# Nanobody variants against a BON domain-containing protein

A methionine, oily and flexible, sat on a helix among aspartates and arginines. That helix belonged to our target, a BON domain-containing protein from Dyella, and a ranked series of nanobody variants let us ask what such a surface favors in a partner. All the structures came from a model, and every effect on binding was predicted by evaluating those modelled interfaces, with nothing measured.

The target sequence: MRLRMMAGLAIWVAGQALAFQAAPAPTHQAASQIHSSADAQLQASVRRAIANDASLSDAGHRVVVIVSDSAVVLRGRVQDDAEKSRIDMLVRSVSGVKEVTDELDVKQ

The starting nanobody: DVQLVESGGGLVQPGGSLRLSCAASGFTLSSFDMGWFRQAPGKEREFIGAITAPSGRAFYAVSVKGRFTISRDNSKNTLYLQMNSLRPEDTAVYYCAALRTDKSSERTDFYWGQGTLVTVSS

Predicted complex (target, then binder):
Amino acid sequence: MRLRMMAGLAIWVAGQALAFQAAPAPTHQAASQIHSSADAQLQASVRRAIANDASLSDAGHRVVVIVSDSAVVLRGRVQDDAEKSRIDMLVRSVSGVKEVTDELDVKQ
Amino acid sequence: DVQLVESGGGLVQPGGSLRLSCAASGFTLSSFDMGWFRQAPGKEREFIGAITAPSGRAFYAVSVKGRFTISRDNSKNTLYLQMNSLRPEDTAVYYCAALRTDKSSERTDFYWGQGTLVTVSS
Repeated sequence: MRLRMMAGLAIWVAGQALAFQAAPAPTHQAASQIHSSADAQLQASVRRAIANDASLSDAGHRVVVIVSDSAVVLRGRVQDDAEKSRIDMLVRSVSGVKEVTDELDVKQ
Repeated sequence: DVQLVESGGGLVQPGGSLRLSCAASGFTLSSFDMGWFRQAPGKEREFIGAITAPSGRAFYAVSVKGRFTISRDNSKNTLYLQMNSLRPEDTAVYYCAALRTDKSSERTDFYWGQGTLVTVSS
């Protein structure tokens, strides 16, 4: 609730009005600053941890990582239950990750 | 009350062996995916390996494959990490972790231990 309240709600209200106005400039700056300071660094760290794990399959390396307010959402298909568990645990081990929502699906 | 308590760390010479234990209380260890992590000074935490609850299959990071073995003893509710052919770069605090996702409620149970220090030095 902390950082979400500050950035996301205000931008969303303005976004509805911006369907007819110059939305790009203020949206870029506000969203970029909040997400690029902590969330961008965290997202890069999580993606690096996944990329550096040579034991993951090609599918495991291609999972989608979404970070907001130190919470990580994982999406994509992975080879089996072991790979799903490996990625989930690996992401939780990254410094700064507070919550993980594991939306990974096992192939088949 | 859920707890994971690691033990068995200490000083060991390069090429030596050490066995770490992770005693679980407050839950049945065999119903969780169980994993080992380590953190060397000044480094990020590194995944070492895990054993899955459904299949009991263990898997390992490339850096330790062939040297480390994960096992569990359900009668003692304890997870083990057997470390062989130890190298100075294996020096770290070692942590165990437990993960279970309840598919019915999509709730995740995740727990860390306190860590045990392993030092590999001549």

Residues were numbered sequentially along each chain, not by an antibody scheme. Each mutant was built on, and compared with, the best design up to that point, which I call the current lead.

## F110->K

We began in the binder's CDR3, where F110 became lysine. The starting design had no reliable placement on the target, so I could not say what the phenylalanine touched. The change was predicted to weaken binding, and the start remained the current lead. The mutant's placement was uncertain too, leaving no contacts to explain the result.

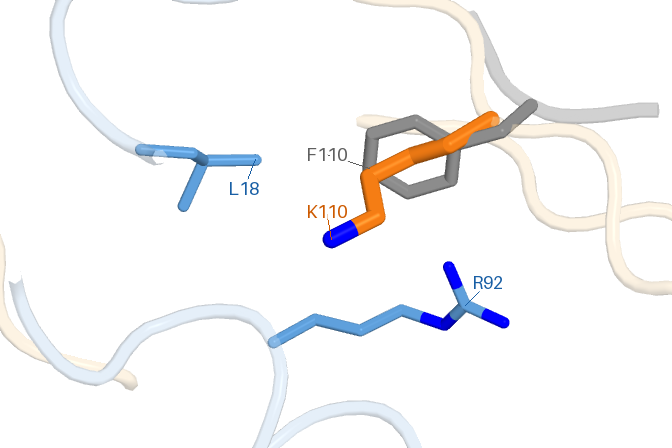
F110->K near target L18 and R92, with the old binder laid onto the new pose, the old side chain in gray, the new one in orange and target residues in blue. In every panel, a dashed line is a polar contact in that particular model; the discussion ignores those that don't recur across predictions.

## A97->I

At the base of CDR3, binder A97, with no partner that could be assigned, became the bulkier isoleucine. By the model, this mutant was about as likely to bind as the start, and it was not kept. It still had no trustworthy position on the target.

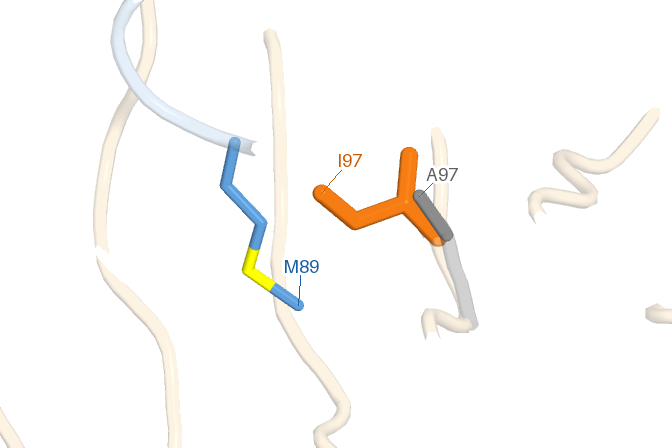
A97->I near target M89, with the old binder laid onto the new pose.

## G35->I

In CDR1, binder G35, its contacts likewise unknown, became isoleucine. The result was a predicted loss, so glycine stayed. A branched side chain may have been hard to accommodate there, but neither complex was defined well enough to show that.

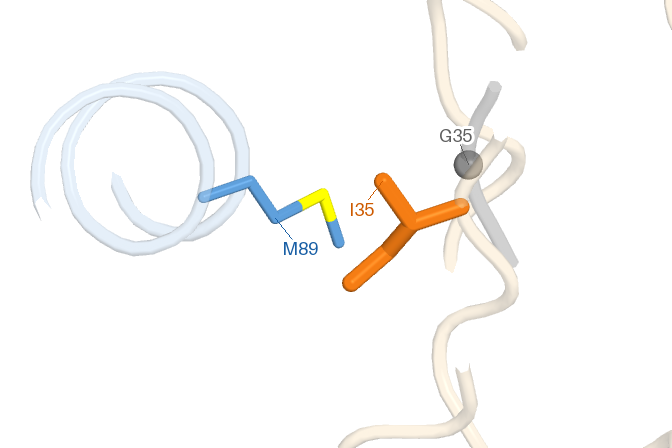
G35->I, shown with target M89.

## E106->G

Back in CDR3, binder E106, again without an identifiable partner, became glycine. This was predicted to strengthen binding, and the mutant became the current lead.

The model now placed the nanobody with confidence, and G106 just grazed target D102, on a strand. A glutamate there would plausibly have been repelled by target D102 and E103. Glycine removed that charge and may also have let the loop bend toward the strand.

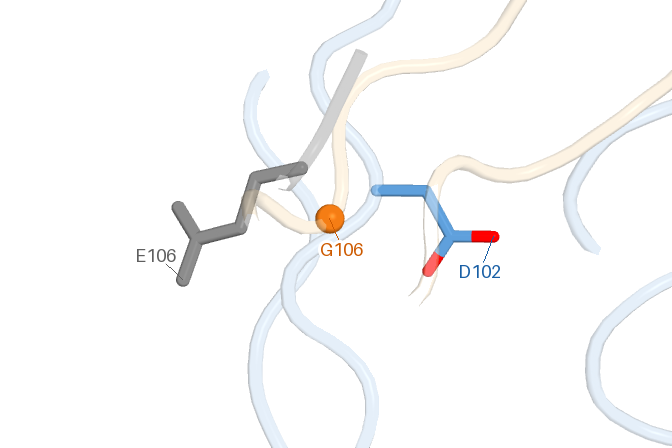
E106->G beside target D102, with the old binder laid onto the new pose.

## T52->L

Binder T52, in CDR2, rested against target A82 near the start of the helix, and it became leucine. Predicted binding was essentially unchanged, so the current lead kept threonine.

Leucine reached target D81 as well as A82, and the nanobody shifted. Binder F47 picked up target R86, while binder E44 left target S95. Those gains and losses may have cancelled.

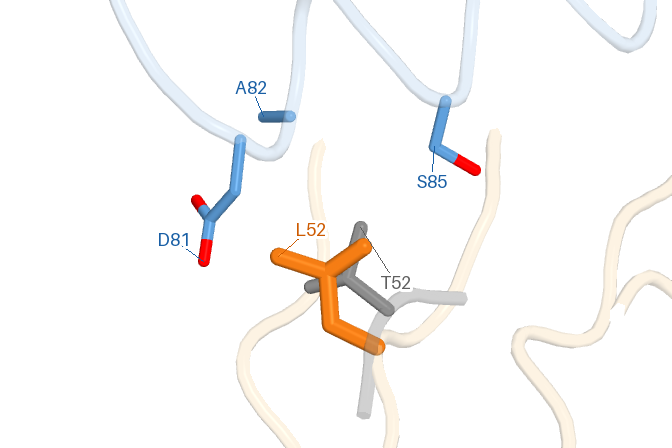
T52->L with target D81, A82 and S85.

## F59->Y

Further along CDR2, binder F59 lay against target S85 and R86. Changing it to tyrosine added a single hydroxyl. The model judged the mutant less likely to bind, and it was dropped.

The complex was no longer well defined. Perhaps the ring sat where a polar tip found neither room nor a partner, though there were no dependable contacts to check.

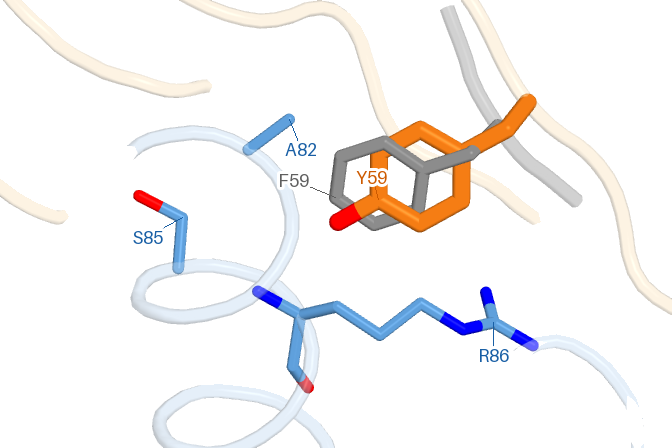
F59->Y with target A82, S85 and R86.

## G35->Y/L99->R

Here binder G35 in CDR1 became tyrosine, and L99 in CDR3 became arginine. The glycine had only brushed target M89, while the leucine had pressed against target D88 and M89. Together the changes gave a predicted loss, and neither was kept.

The nanobody could not be placed reliably. Two large side chains may have crowded the methionine, but the pair did not let me blame either one alone.

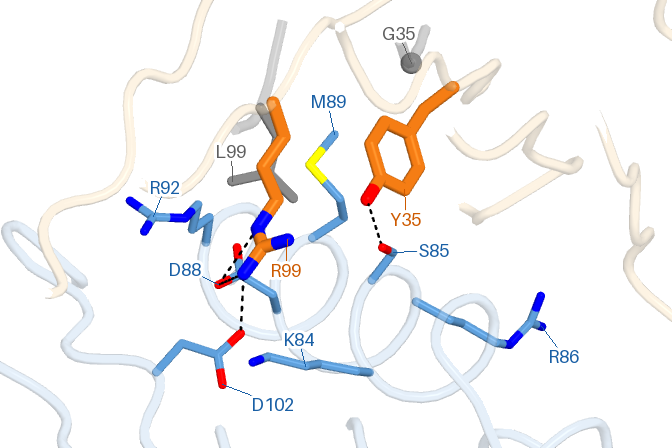
G35->Y/L99->R with target K84, S85, R86, D88, M89, R92 and D102.

## D102->P/D109->I

Two aspartates in the binder's own CDR3 changed together, D102 to proline and D109 to isoleucine. Neither had made lasting contact with the target. By the model, the double mutant was more likely to bind, and it took over as the current lead.

The new residues made no consistent contact either, and binder E44 lost touch with target S95, so the contacts did not explain the gain. Less negative charge near an acidic strand, or a stiffer loop, might have helped. The two changes could not be separated.

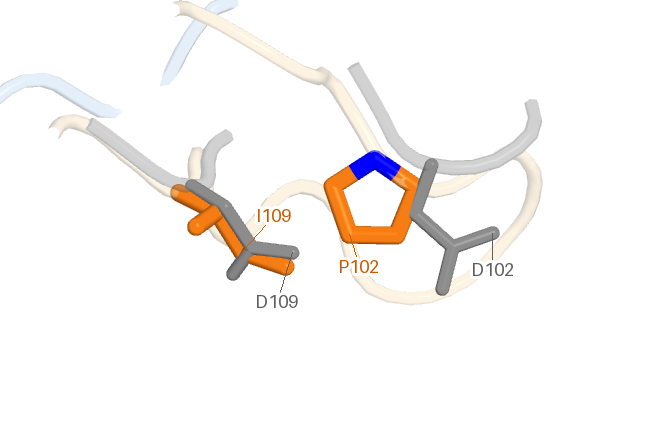
D102->P/D109->I in the binder, with no target residue close enough to be drawn.

## L99->G

Binder L99 now nestled against target S85, D88 and M89, and it became glycine. A large predicted loss followed, and leucine was retained.

The model could no longer settle on a binding position. Glycine has no side chain to cover the middle of the helix, so the likely cost was the nonpolar packing that leucine had supplied beside the methionine.

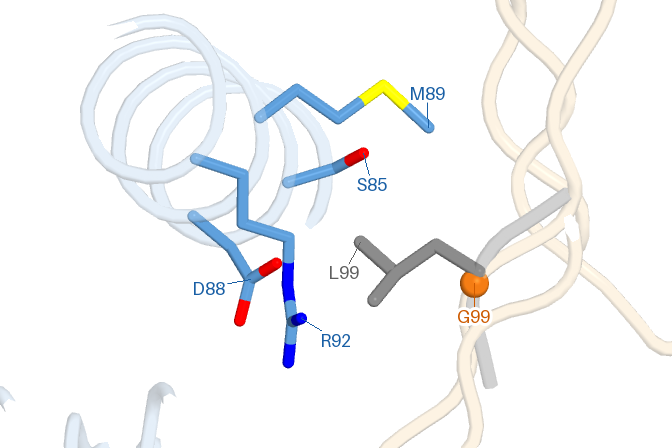
L99->G with target S85, D88, M89 and R92.

## P54->S

In CDR2, binder P54 made only glancing contact with target D81, and it became serine. The outcome was a predicted gain, and the change was carried forward.

S54 formed a hydrogen bond to D81. Proline has no hydrogen-bond donor to offer a carboxylate, whereas serine has both a hydroxyl and a backbone NH, which probably suited this acidic end of the helix.

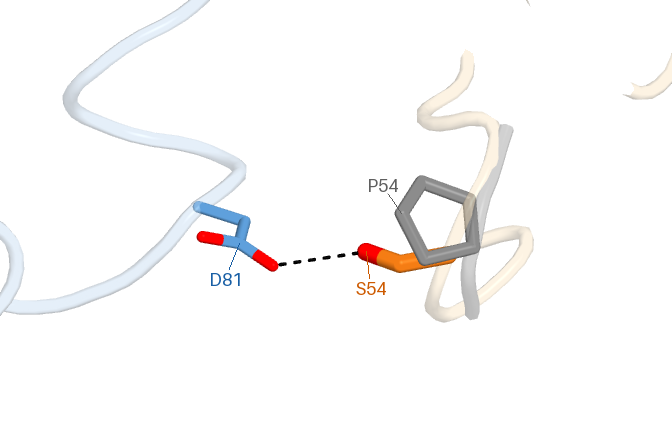
P54->S beside target D81.

## F59->E

The ring of binder F59 by then spanned target A82, S85 and R86, and it was replaced with glutamate. This was predicted to weaken binding sharply, so the current lead stood.

E59 still touched A82 and even made a salt bridge with R86, but it also came close to the negative charge of target D80. Elsewhere, binder R45 and F47 gained target S93 and R86 respectively, while binder A50 and T101 lost target M89 and D102. Apparently a salt bridge could not pay for the repulsion and the missing ring.

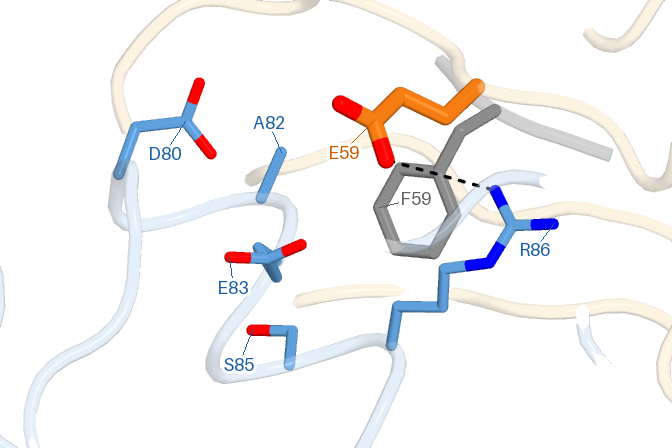
F59->E with target D80, A82, E83, S85 and R86.

## F110->Y

Binder F110 leaned on target R92, further down the helix, and it became tyrosine. The mutant was far less likely to bind, by the model, and was set aside.

No dependable arrangement of the complex remained. My inference was that the ring's tip lay somewhere too tight or too nonpolar for a hydroxyl.

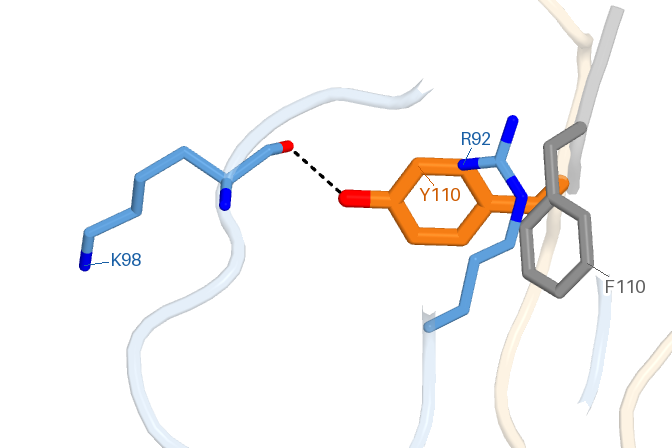
F110->Y with target R92 and K98.

## T52->L

Binder T52 again became leucine, this time in a current lead that had acquired D102->P/D109->I and P54->S. The threonine here touched both target D81 and A82. The model predicted stronger binding, and leucine was adopted.

L52 touched the same two residues, but contacts changed elsewhere. Binder G106 and T108 made backbone-to-backbone hydrogen bonds with target D102 and V100, and binder F47 met target R86. Binder S54 lost its hydrogen bond to target D81, and binder D33 and T101 lost their packing on target S85 and K84. Leucine may have seated the nanobody so that CDR3 could pair with the strand. Since the same change had been neutral earlier, its value seemed to depend on the surrounding sequence.

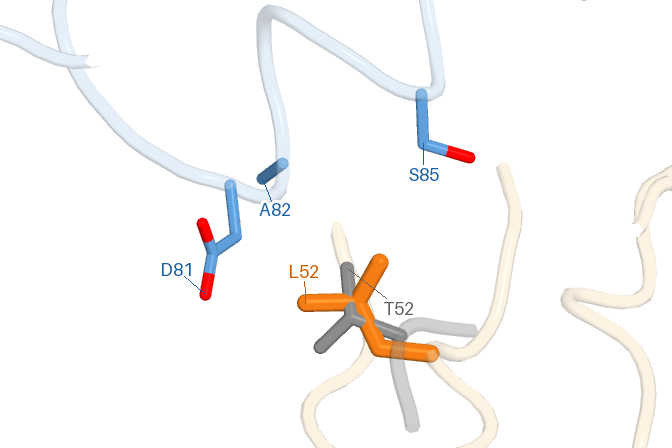
T52->L with target D81, A82 and S85.

## F110->H

Binder F110, now in contact with target M89 as well as R92, became histidine. The predicted loss was large, and phenylalanine stayed.

H110 kept R92 but lost M89, and binder T108 lost its hydrogen bonds to the backbone of target V100. A smaller, more polar ring probably made a poor partner for methionine and a weaker brace for the loop. Lysine, tyrosine and histidine had each added polarity here, and each had fared worse.

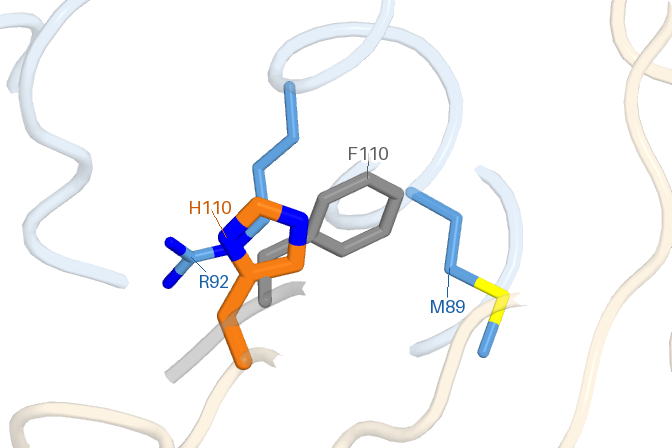
F110->H with target M89 and R92.

## G106->S

Binder G106, whose backbone was hydrogen-bonded to that of target D102, became serine. By the model, that made binding much less likely, and the current lead kept glycine.

Serine preserved the bond and added contact with target E103, and binder T101 regained target K84. However, the backbone pairing of binder T108 with target V100 disappeared. Glycine had now outranked both glutamate and serine, which suggested that the loop needed its flexibility or small size to lie along the strand.

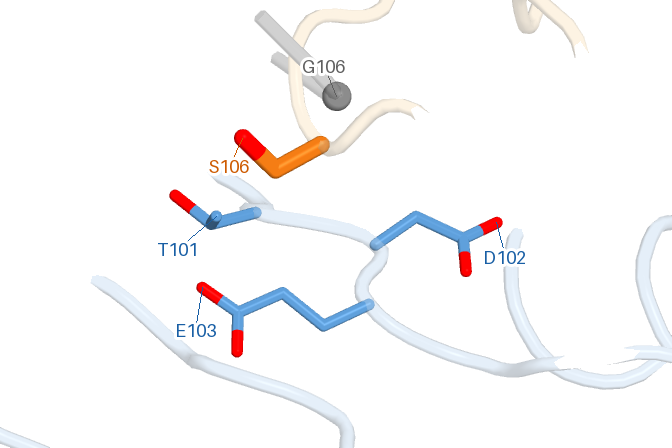
G106->S with target T101, D102 and E103.

## M34->V/R57->F

Binder M34 in CDR1 became valine, while R57 in CDR2 became phenylalanine. The methionine had scarcely reached target M89, and the arginine had formed a salt bridge with target D80. The pair was predicted to weaken binding and was not carried forward.

V34 remained at the fringe of M89, and F57 lay against target A82 with the salt bridge gone. Losing that charge pair was a plausible cause, though valine could also have disturbed the nanobody's core.

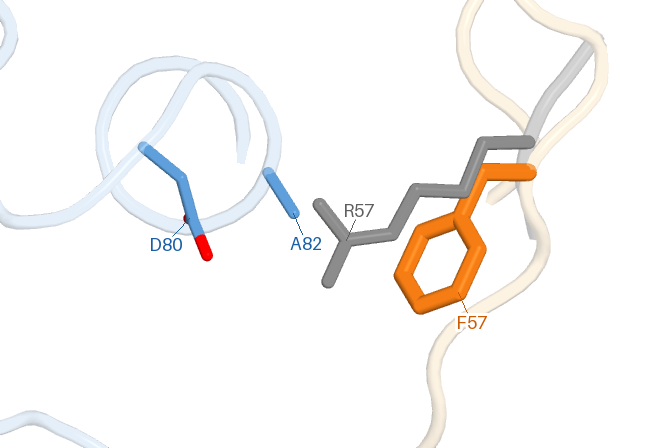
R57->F with target D80 and A82.

## L29->F

Binder L29, in CDR1, had no persistent contact with the target, and it became phenylalanine. This brought a predicted gain and gave us a new current lead.

F29 had no regular partner on the target either, but binder F47 gained contact with target L90, and binder R57 with target A82. Any benefit was presumably indirect, perhaps through tighter packing beneath CDR1.

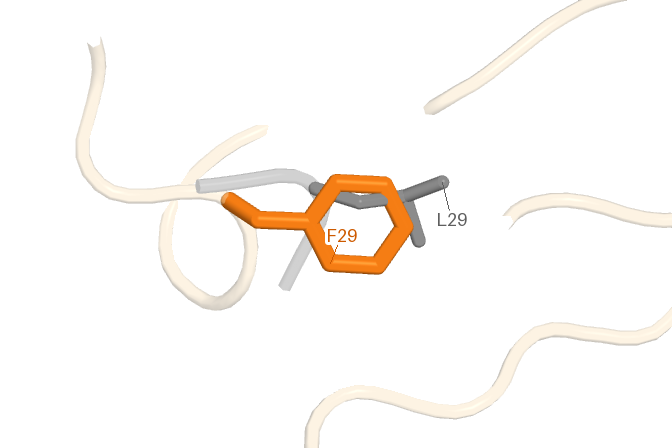
L29->F, with no target residue close enough to be drawn.

## L52->A

Binder L52, lying against target D81 and A82, became alanine. Predicted binding fell steeply, so leucine remained.

Alanine still touched both residues, but the nanobody moved. Binder D33, S55 and T101 gained contacts with target S85, D81 and K84, respectively. Across the site, binder T108 lost its backbone pairing with target V100, binder F110 left target M89, and binder W112 left target R92. Leucine's bulk may have acted as a spacer that set the angle of the whole interface, consistent with its eventual advantage over threonine.

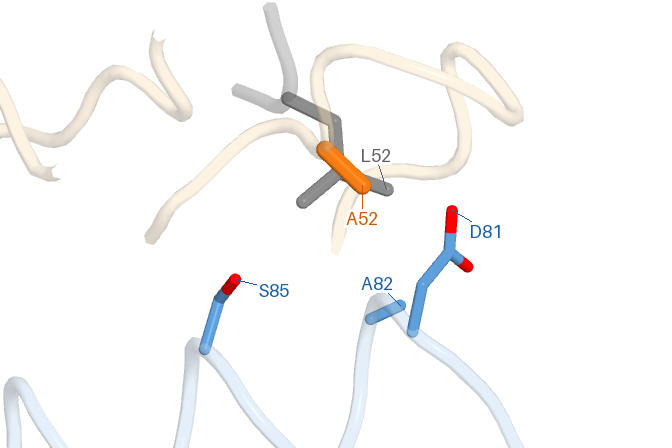
L52->A with target D81, A82 and S85.

## L29->F/T52->L/P54->S/D102->P/E106->G/D109->I

The best design overall was the L29->F mutant, which carried these six changes. By the model, it was far more likely to bind than the start, and its interface was predicted with confidence.

Its sequence: DVQLVESGGGLVQPGGSLRLSCAASGFTFSSFDMGWFRQAPGKEREFIGAILASSGRAFYAVSVKGRFTISRDNSKNTLYLQMNSLRPEDTAVYYCAALRTPKSSGRTIFYWGQGTLVTVSS

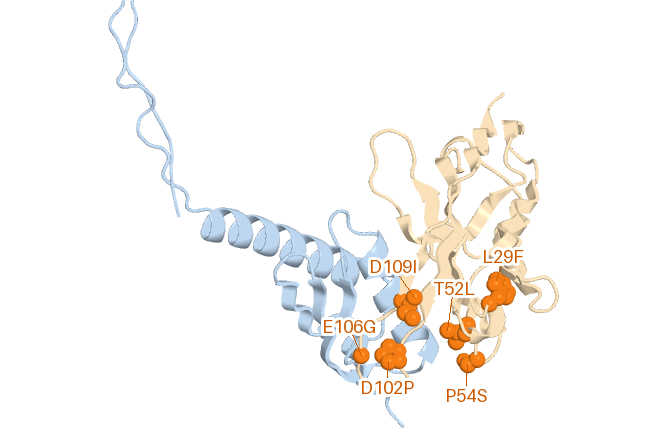
The whole final complex, with the target in pale blue, the binder in pale orange and the side chains that differ from the start as orange spheres.

So what did this target want? Along the helix, the predictions favored nonpolar and aromatic side chains. Binder L99 and F110 gathered around target M89, and binder F59 covered target A82, S85 and R86. The binder's framework joined in, with F37 and F47 on M89 and W112 on target R92, although those positions were never varied.

At the acidic end of the helix, they favored a bulky leucine at binder position 52 with polar partners nearby. In the final model, binder S54 was again hydrogen-bonded to target D81, and binder R57 paired with target D80. Along the strand they favored backbone pairing, from binder G106 to target D102 and from binder T108 to target V100, beside a salt bridge between binder R107 and target E99. Binder F29 and the P102/I109 pair were preferred without steady contacts of their own.

The predictions argued against polar or charged replacements for binder F59 and F110, even tyrosine, and against shrinking L52 or L99 or giving G106 a side chain. More tentatively, they disfavored adding bulk at binder G35 or giving up R57. Extra contacts counted for little when they came at the cost of the packing around the target's methionine or the pairing with its strand.